Side-chain replacements in a minibinder against peptide chain release factor N(5)-glutamine methyltransferase

Target sequence: MYTDLIEIYHALEKNRVKDPLPELLSLIDILSQRALRKTDLSGFKEKAIRYDAAAQQRKEGVPWEYIIGEAPFLGRMFYCSSETLIPREETELLTTVALDFIKSEWKPGKKLTLIDMGTGCGNIAISLALGCQDANVLASDLSPATIAVAKKNVERHQVQRRVTLFHGDLFSPFDETYYREKIDMVVCNPPYIPTGSLQKLAPEIIGHEPREAFDAGAFGINIFRRLIKDALLFLKPGGILTFEIGAGQEKLVTRLFDKSGGYSNLAYHPDHLDRVRVISAEKLQQNGC

Starting binder sequence: MSEEERERRRREEESRILDEIFETKVELHRKSEAAASEDENLRAYRESQKKVRALERRLRALR

The two are predicted to dock like this:
């Protein structure tokens, strides 16, 4: 069944994929789940000929996740399309950091209201809801097409009662009077790639994934600044803002937090390669005031 | 040992490692389906990830 994995690996190398292994591992996740369910692998026909059609699209630079229509995240499968960013391993760190904060601070029966900013296919919001039964997640995205994909995933994972989808730019869909200082945590995987660095991305990302999911403007700070500023309106005192960053951006983001003055307890979370990829901060407590 | 035989052994080891990664992922998905809670799923996921990363390092070392 999977004896063709070495052939796929070498074919990815020949197609000038700089590092084919992360993509291959994601593909193995998909194939292994389908093998468990005895689902026909027609998008990747293990029996030869239909495999050629999928391989041709891959040669044209289409990511496997878009060819197949789903991607793995934290052991679960999520529908995806060219309308959404493909879930990345770095975003799994963000989600587990958020879940660890909830576990350390949360007591059974305490209701939590969380925001997943820029929800994409819904992977963060859904994972938070699955990991905390007392959490209600408000998930927003700028793109209506992206929200449609997230809705399918919310239904797939049966969390419709605990994940609410909003269409809008960052915090714009949230009524400032209704949600003012009501949010326990804001989680975001923002676009953090400076416009001048876009040409360094793999061709399949630039040509196929939505640009809004990764273009952060000049110097990569536009979204971080807006998140840090606006989250203060919605977070409870002591509430958490946490988001993914690009490798090497921790000093830049730290200066943005310092300039804001509304946060404390900045924490830096490295990935398994010891690169800081997630930052979290606590909104200042206002004891008695 | 011939150059051709060294290359054959490397390809065999690459294939063996990839097959082990695949089986590790099959076991993860089985555990994820059977998990009574998301905590159980995440534990199985973390164990799988640790094993896969070790296999990935071995695969990269062959190159």
């Amino acid at each position: 069944m999977y004896t063709d994995l070495i052939e796929i690996y070498h074919a990815l190398e020949k197609n000038r994929v700089k590092d084919p292994l992360p993509e291959l591992l994601s593909l193995i996740d998909i194939l292994s789940q389908r093998a468990l369910r005895k689902t026909d692998l027609s998008g990747f026909k293990e029996k030869a000929i239909r495999y050629d059609a999928a391989a041709q699209q891959r040669k044209e630079g289409v990511p496997w996740e878009y060819i197949i229509g789903e991607a793995p995240f934290l052991g679960r499968m999520f529908y995806c399309s060219s309308e959404t960013l493909i879930p990345r391993e770095e975003t799994e760190l963000l989600t587990t950091v958020a879940l660890d904060f909830i576990k350390s601070e949360w007591k059974p029966g305490k209701k939590l209201t969380l925001i997943d900013m820029g929800t994409g296919c819904g992977n963060i919001a859904i994972s938070l809801a699955l990991g905390c039964q007392d959490a209600n997640v408000l998930a927003s995205d700028l793109s209506p097409a992206t929200i449609a994909v997230a809705k399918k995933n919310v239904e797939r994972h049966q969390v419709q009662r605990r994940v609410t989808l909003f269409h809008g730019d960052l915090f714009s869909p949230f009524d400032e009077t209704y949600y003012r200082e009501k949010i326990d945590m804001v989680v975001c995987n923002p676009p953090y790639i400076p416009t001048g660095s876009l040409q360094k991305l793999a061709p399949e990302i630039i040509g196929h994934e939505p640009r809004e999911a990764f273009d952060a403007g000049a110097f990569g700070i536009n979204i971080f600044r807006r998140l840090i500023k606006d989250a203060l309106l919605f977070l409870k005192p002591g509430g958490i803002l946490t988001f993914e960053i690009g490798a090497g951006q921790e000093k830049l983001v730290t200066r943005l937090f310092d300039k804001s003055g509304g946060y404390s307890n900045l924490a830096y979370h490295p990935d398994h390669l010891d690169r800081v990829r997630v930052i979290s901060a606590e909104k200042l407590q206002q004891n008695g005031c | 040992m011939s150059e051709e035989e060294r290359e054959r052994r490397r390809r065999e080891e690459e294939s063996r490692i990839l097959d082990e990664i695949f089986e590790t992922k099959v076991e993860l998905h089985r555990k994820s389906e059977a998990a009574a809670s998301e905590d159980e799923n995440l534990r199985a996921y973390r164990e799988s990830q640790k094993k896969v990363r070790a296999l990935e390092r071995r695969l990269r070392a062959l190159r």

The target was a bacterial peptide chain release factor N(5)-glutamine methyltransferase, and the binder was a two-helix design of 63 residues. The site was mostly helical. Binder helix 1 lay along a largely hydrophobic surface that included target Y2, L5, I6, L25, I28 and L36, with target D29 and R37 supplying charges. Helix 2 reached the target loop at L74 and G75 and a more polar region containing target R76, E89, E92, D100, K103 and H272.

All structures and binding effects described here were predicted by computation, and none was measured. Each mutant was compared with the parent, meaning the best design at that point.

1. The E33R replacement was predicted to be neutral with respect to affinity. In helix 1, binder E33 had formed a salt bridge with target R37. The arginine instead rested against target L36 and brought its positive charge close to R37. The new packing may have offset the less favorable charge, or the bridge may have contributed little. The starting design remained the parent.

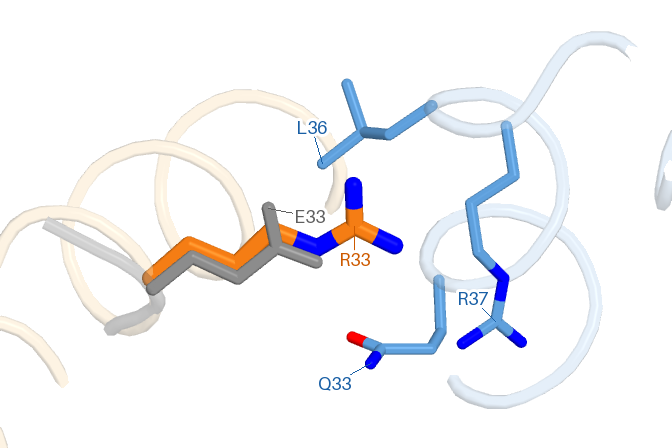
E33R beside target Q33, L36 and R37, with the old side chain in gray, the new one in orange and target residues in blue. Throughout, dashed lines are the polar contacts of just the one model drawn; the text goes by what most predictions agree on, which may be fewer bonds.

2. F22I was computed against the parent, and the outcome was flat for binding. The helix 1 phenylalanine had spanned target Y2, L5, I28, L31 and S32, whereas the shorter isoleucine reached only Y2, L5 and I28. Neighboring contacts shifted too: binder E14 lost its hydrogen bond to target H10, and binder I21 met target L21. A smaller hydrophobic group seemed adequate here, but F22 was retained.

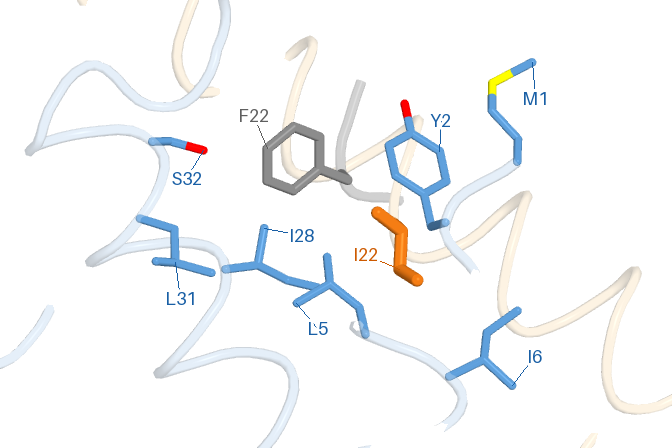
F22I among target Y2, L5, I28, L31 and S32.

3. D19N, compared with the parent, was predicted to preserve affinity. Binder D19, in helix 1, lay against target Y2, and asparagine did the same. The two side chains are similar in shape, which suggested that this contact did not need a negative charge. The replacement was not carried forward.

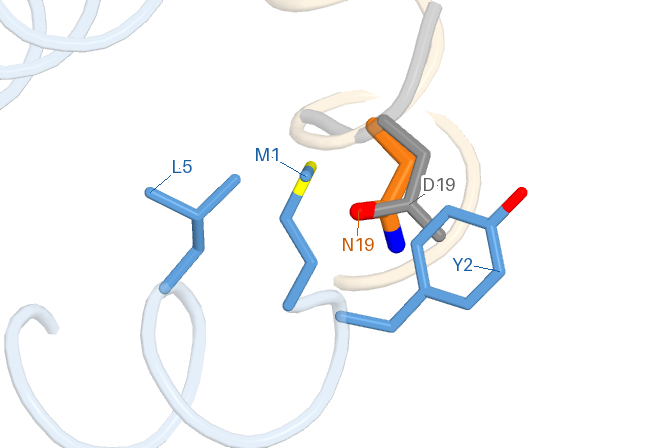
D19N in the binder, near target M1, Y2 and L5.

4. With R53H, the binder was expected to bind the target more strongly. In helix 2, binder R53 had made a salt bridge with target E89 and touched target H272. Histidine kept the H272 contact and both hydrogen-bonded to E89 and packed against it. Binder E56 also gained a hydrogen bond to target H272, although binder H29 lost one to target S32. The compact ring may have fitted this polar spot better than the long, flexible arginine. This mutant became the parent.

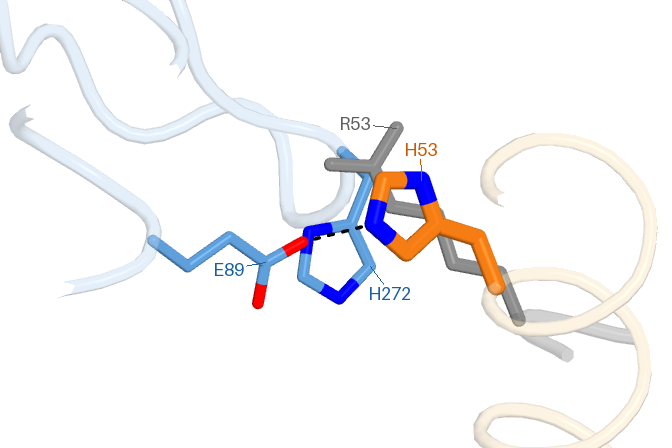
R53H next to target E89 and H272.

5. Swapped into the parent, E38I impaired modelled binding. Binder E38, in helix 2, had paired with target R76 while lying against target L130 and G131. Isoleucine touched target L99 and G131 but could not form the salt bridge, and binder N41 and L42 lost their contacts with target L74. The new hydrophobic contact apparently did not make up for these losses, and E38 stayed.

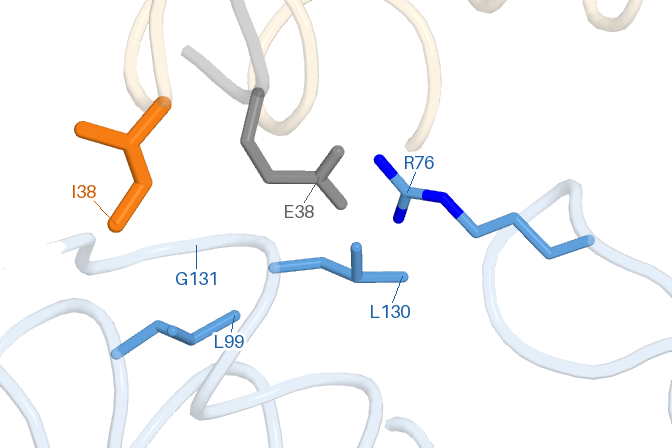
E38I with target R76, L99, L130 and G131.

6. The V26A replacement was neutral for predicted affinity. The helix 1 valine had rested on target S32, which alanine only grazed. Elsewhere, binder V52 and E56 gained contacts with target L25 and L21, respectively, while binder L18 lost target Y9. The contact between valine and the small polar serine was probably worth little. The parent was unchanged.

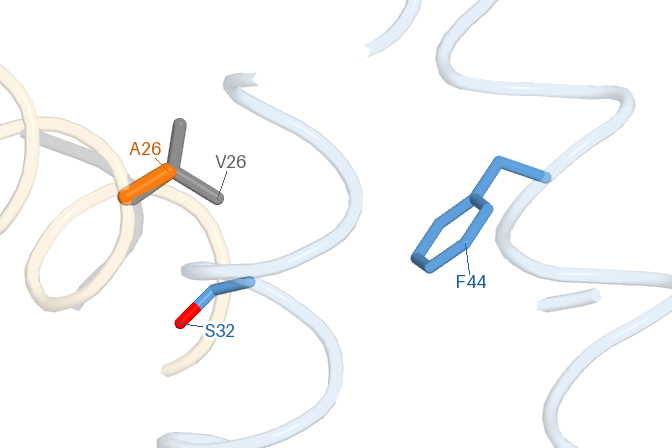
V26A with target S32 and F44.

7. For R57A versus the parent, computed binding came out level. Binder R57, in helix 2, had only brushed target H272, and alanine made no lasting contact. Binder H53 no longer packed against target E89, and the hydrogen bond from binder E56 to target H272 disappeared. Both had appeared with R53H, so their loss at no evident cost cautioned against crediting them for that gain. R57 was retained.

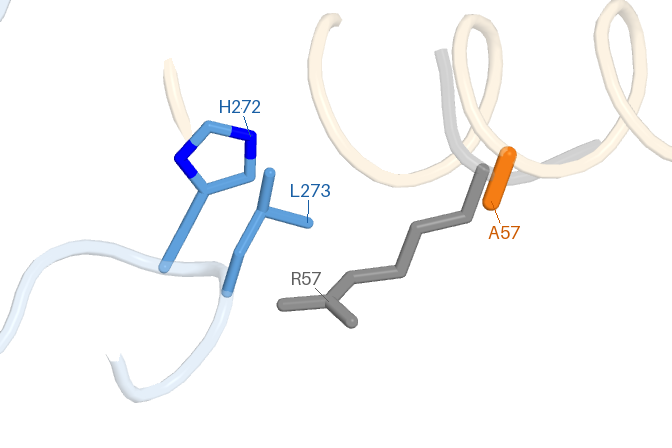
R57A near target H272 and L273.

8. R46Y+L59R, compared with the parent, was predicted to reduce affinity sharply. Both positions lay in helix 2. Tyrosine at 46 exchanged a salt bridge with target D100 for packing against target L74 and T96 and a hydrogen bond to T96. Arginine at 59 kept the leucine's contact with target L21, adding a hydrogen bond to target Y9 and a salt bridge with target D19. Losing the D100 pairing or placing a charge beside L21 could have been costly, but neither replacement was tested alone. The mutant was discarded.

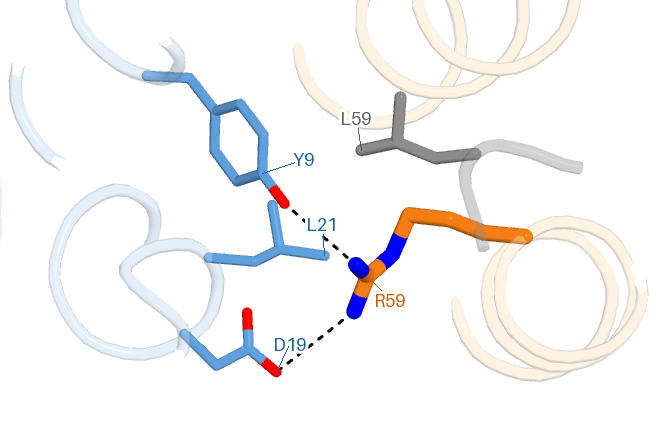
L59R, one replacement of the pair, with target Y9, D19 and L21.

9. With V26Y+L28F, the binder was expected to hold the target more tightly. In helix 1, tyrosine at 26 reached target A35 and L36, where valine had met target S32. Phenylalanine at 28 lay against target G75, as leucine had. Binder Y45 also gained contact with G75, while binder N41 lost its hydrogen bond to the backbone of target L74. The broad rings plausibly covered these nonpolar surfaces better, though the gain could not be assigned to either alone. Both were carried into the new parent.

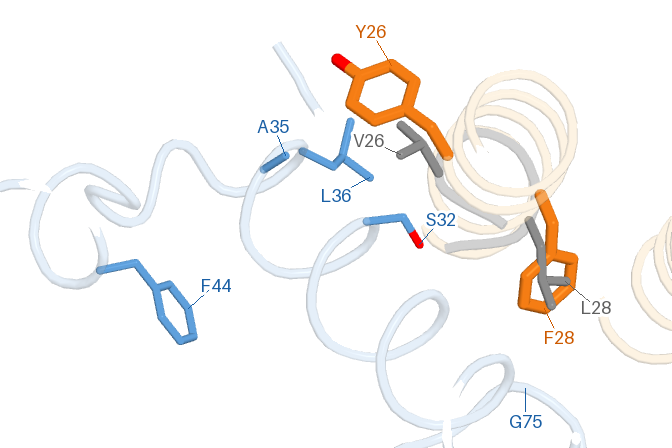
V26Y+L28F with target S32, A35, L36, F44 and G75.

10. Introduced into the parent, K50A did not alter predicted binding. Neither lysine nor alanine at this helix 2 position engaged the target consistently, and the only new contact was between binder F22 and target M1. The result fitted a position outside the interface, and K50 was kept.

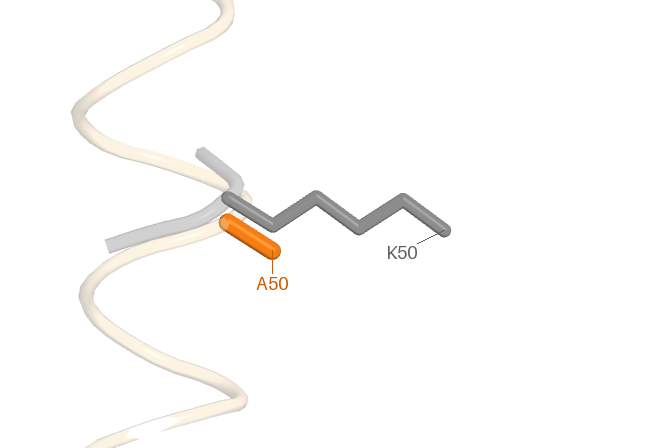
K50A, with no target residue close enough to be drawn.

11. The H53R replacement reduced predicted affinity. Restoring the original helix 2 arginine brought back the salt bridge with target E89 in place of histidine's hydrogen bond and packing, while contact with target H272 persisted. This agreed with mutant 4, now in a parent carrying Y26 and F28, and suggested that fit mattered more here than a full positive charge. H53 stayed.

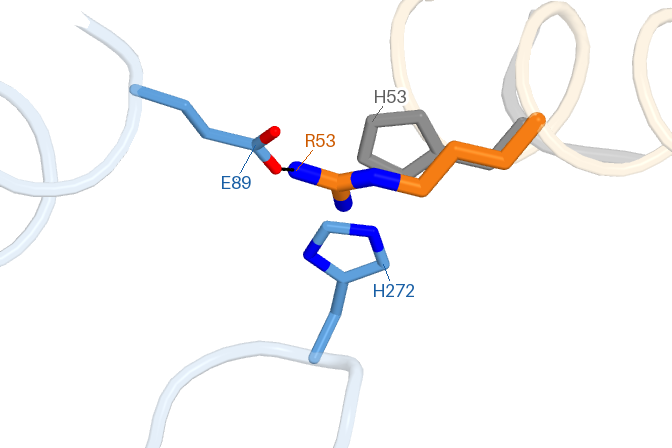
H53R next to target E89 and H272.

12. K25I was computed against the parent, and the outcome was strongly negative for binding. Binder K25, in helix 1, had lain along target D29 and formed a salt bridge with it. Isoleucine touched target I28 and D29 but offered no countercharge, probably leaving the carboxylate partly covered by a nonpolar group. Binder I21 and F22 also lost contact with target I28 and L31, respectively. The parent kept its lysine.

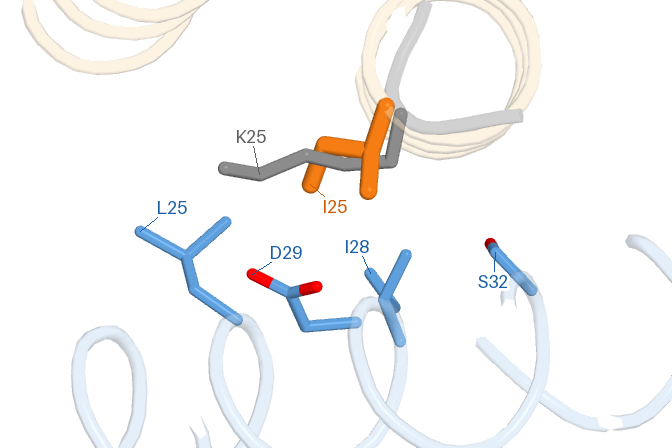
K25I among target L25, I28, D29 and S32.

13. T24V, compared with the parent, was predicted to enhance affinity. Neither residue at this helix 1 position made a persistent contact with the target, and nothing changed elsewhere in the interface, so the contacts did not explain the gain. Valine has a methyl group where threonine has a hydroxyl, which might have helped the binder's own packing. This mutant became the parent.

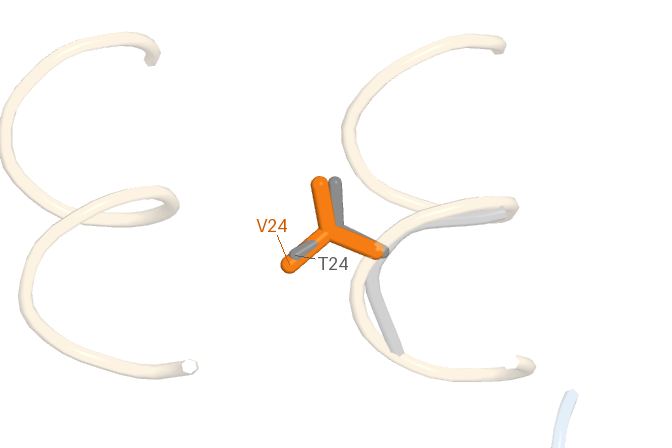
T24V, with no target residue close enough to be drawn.

14. With K25S+H53T, the binder was expected to bind less strongly. Serine in helix 1 lost the salt bridge with target D29 and only skimmed target I28, D29 and S32. Threonine in helix 2 gave up histidine's contacts with target E89 and H272. Both side chains seemed too short to engage the former partners, although their shares of the loss could not be separated. Neither was kept.

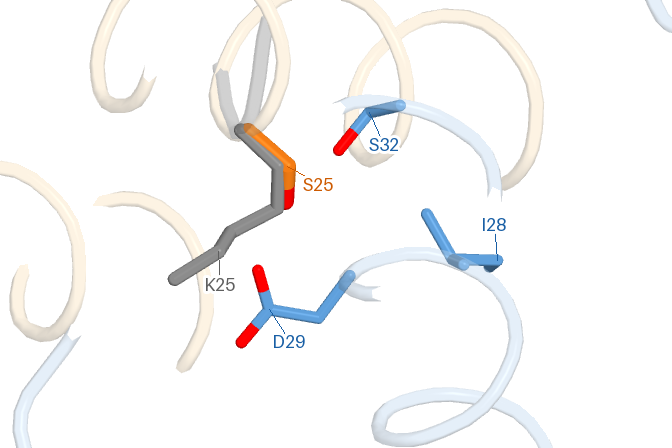
K25S, one replacement of the pair, with target I28, D29 and S32.

15. Swapped into the parent, D39E left modelled binding about the same. Binder D39, in helix 2, had formed a salt bridge with target K103, and glutamate maintained it. The flexible lysine presumably accommodated the extra methylene group. D39 was retained.

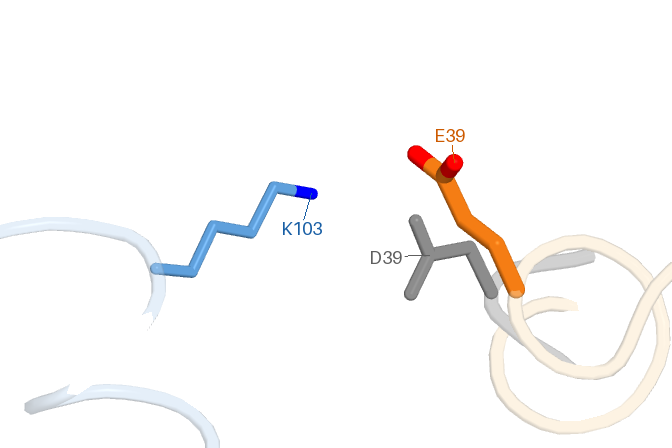
D39E beside target K103.

The best design overall was mutant 13, which carried T24V+V26Y+L28F+R53H. It was predicted to bind far better than the starting design, and its interface was modelled with confidence.

Final binder sequence: MSEEERERRRREEESRILDEIFEVKYEFHRKSEAAASEDENLRAYRESQKKVHALERRLRALR

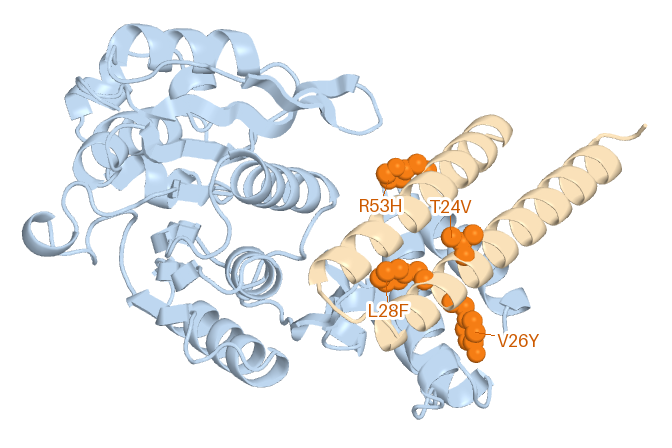
The whole final complex, with the target in pale blue, the binder in pale orange and the side chains that differ from the start as orange spheres.

Overall, the predictions favored a hydrophobic face on helix 1 supported by well-placed polar contacts. Binder L18, I21 and F22 covered the nonpolar surface around target L5, L24, L25 and I28, with isoleucine also tolerated at 22. In helix 2, binder L42 and Y45 covered target L74, though neither was varied. The clearest preferences were for lysine at binder position 25 facing target D29, glutamate at 38 facing target R76, and histidine at 53 against target E89 and H272. Aromatic residues at binder positions 26 and 28 were favored as a pair, and valine at 24 was favored without any steady target contact. Positions 19, 33, 39, 50 and 57 accepted the replacements tried.

The predictions argued against exchanging the charged binder residues at 25 or 38 for isoleucine, returning to arginine at 53, shortening 25 and 53 together, or combining R46Y with L59R. New contacts alone did not ensure better predicted binding, since several disfavored mutants gained packing while giving up an existing charge pair.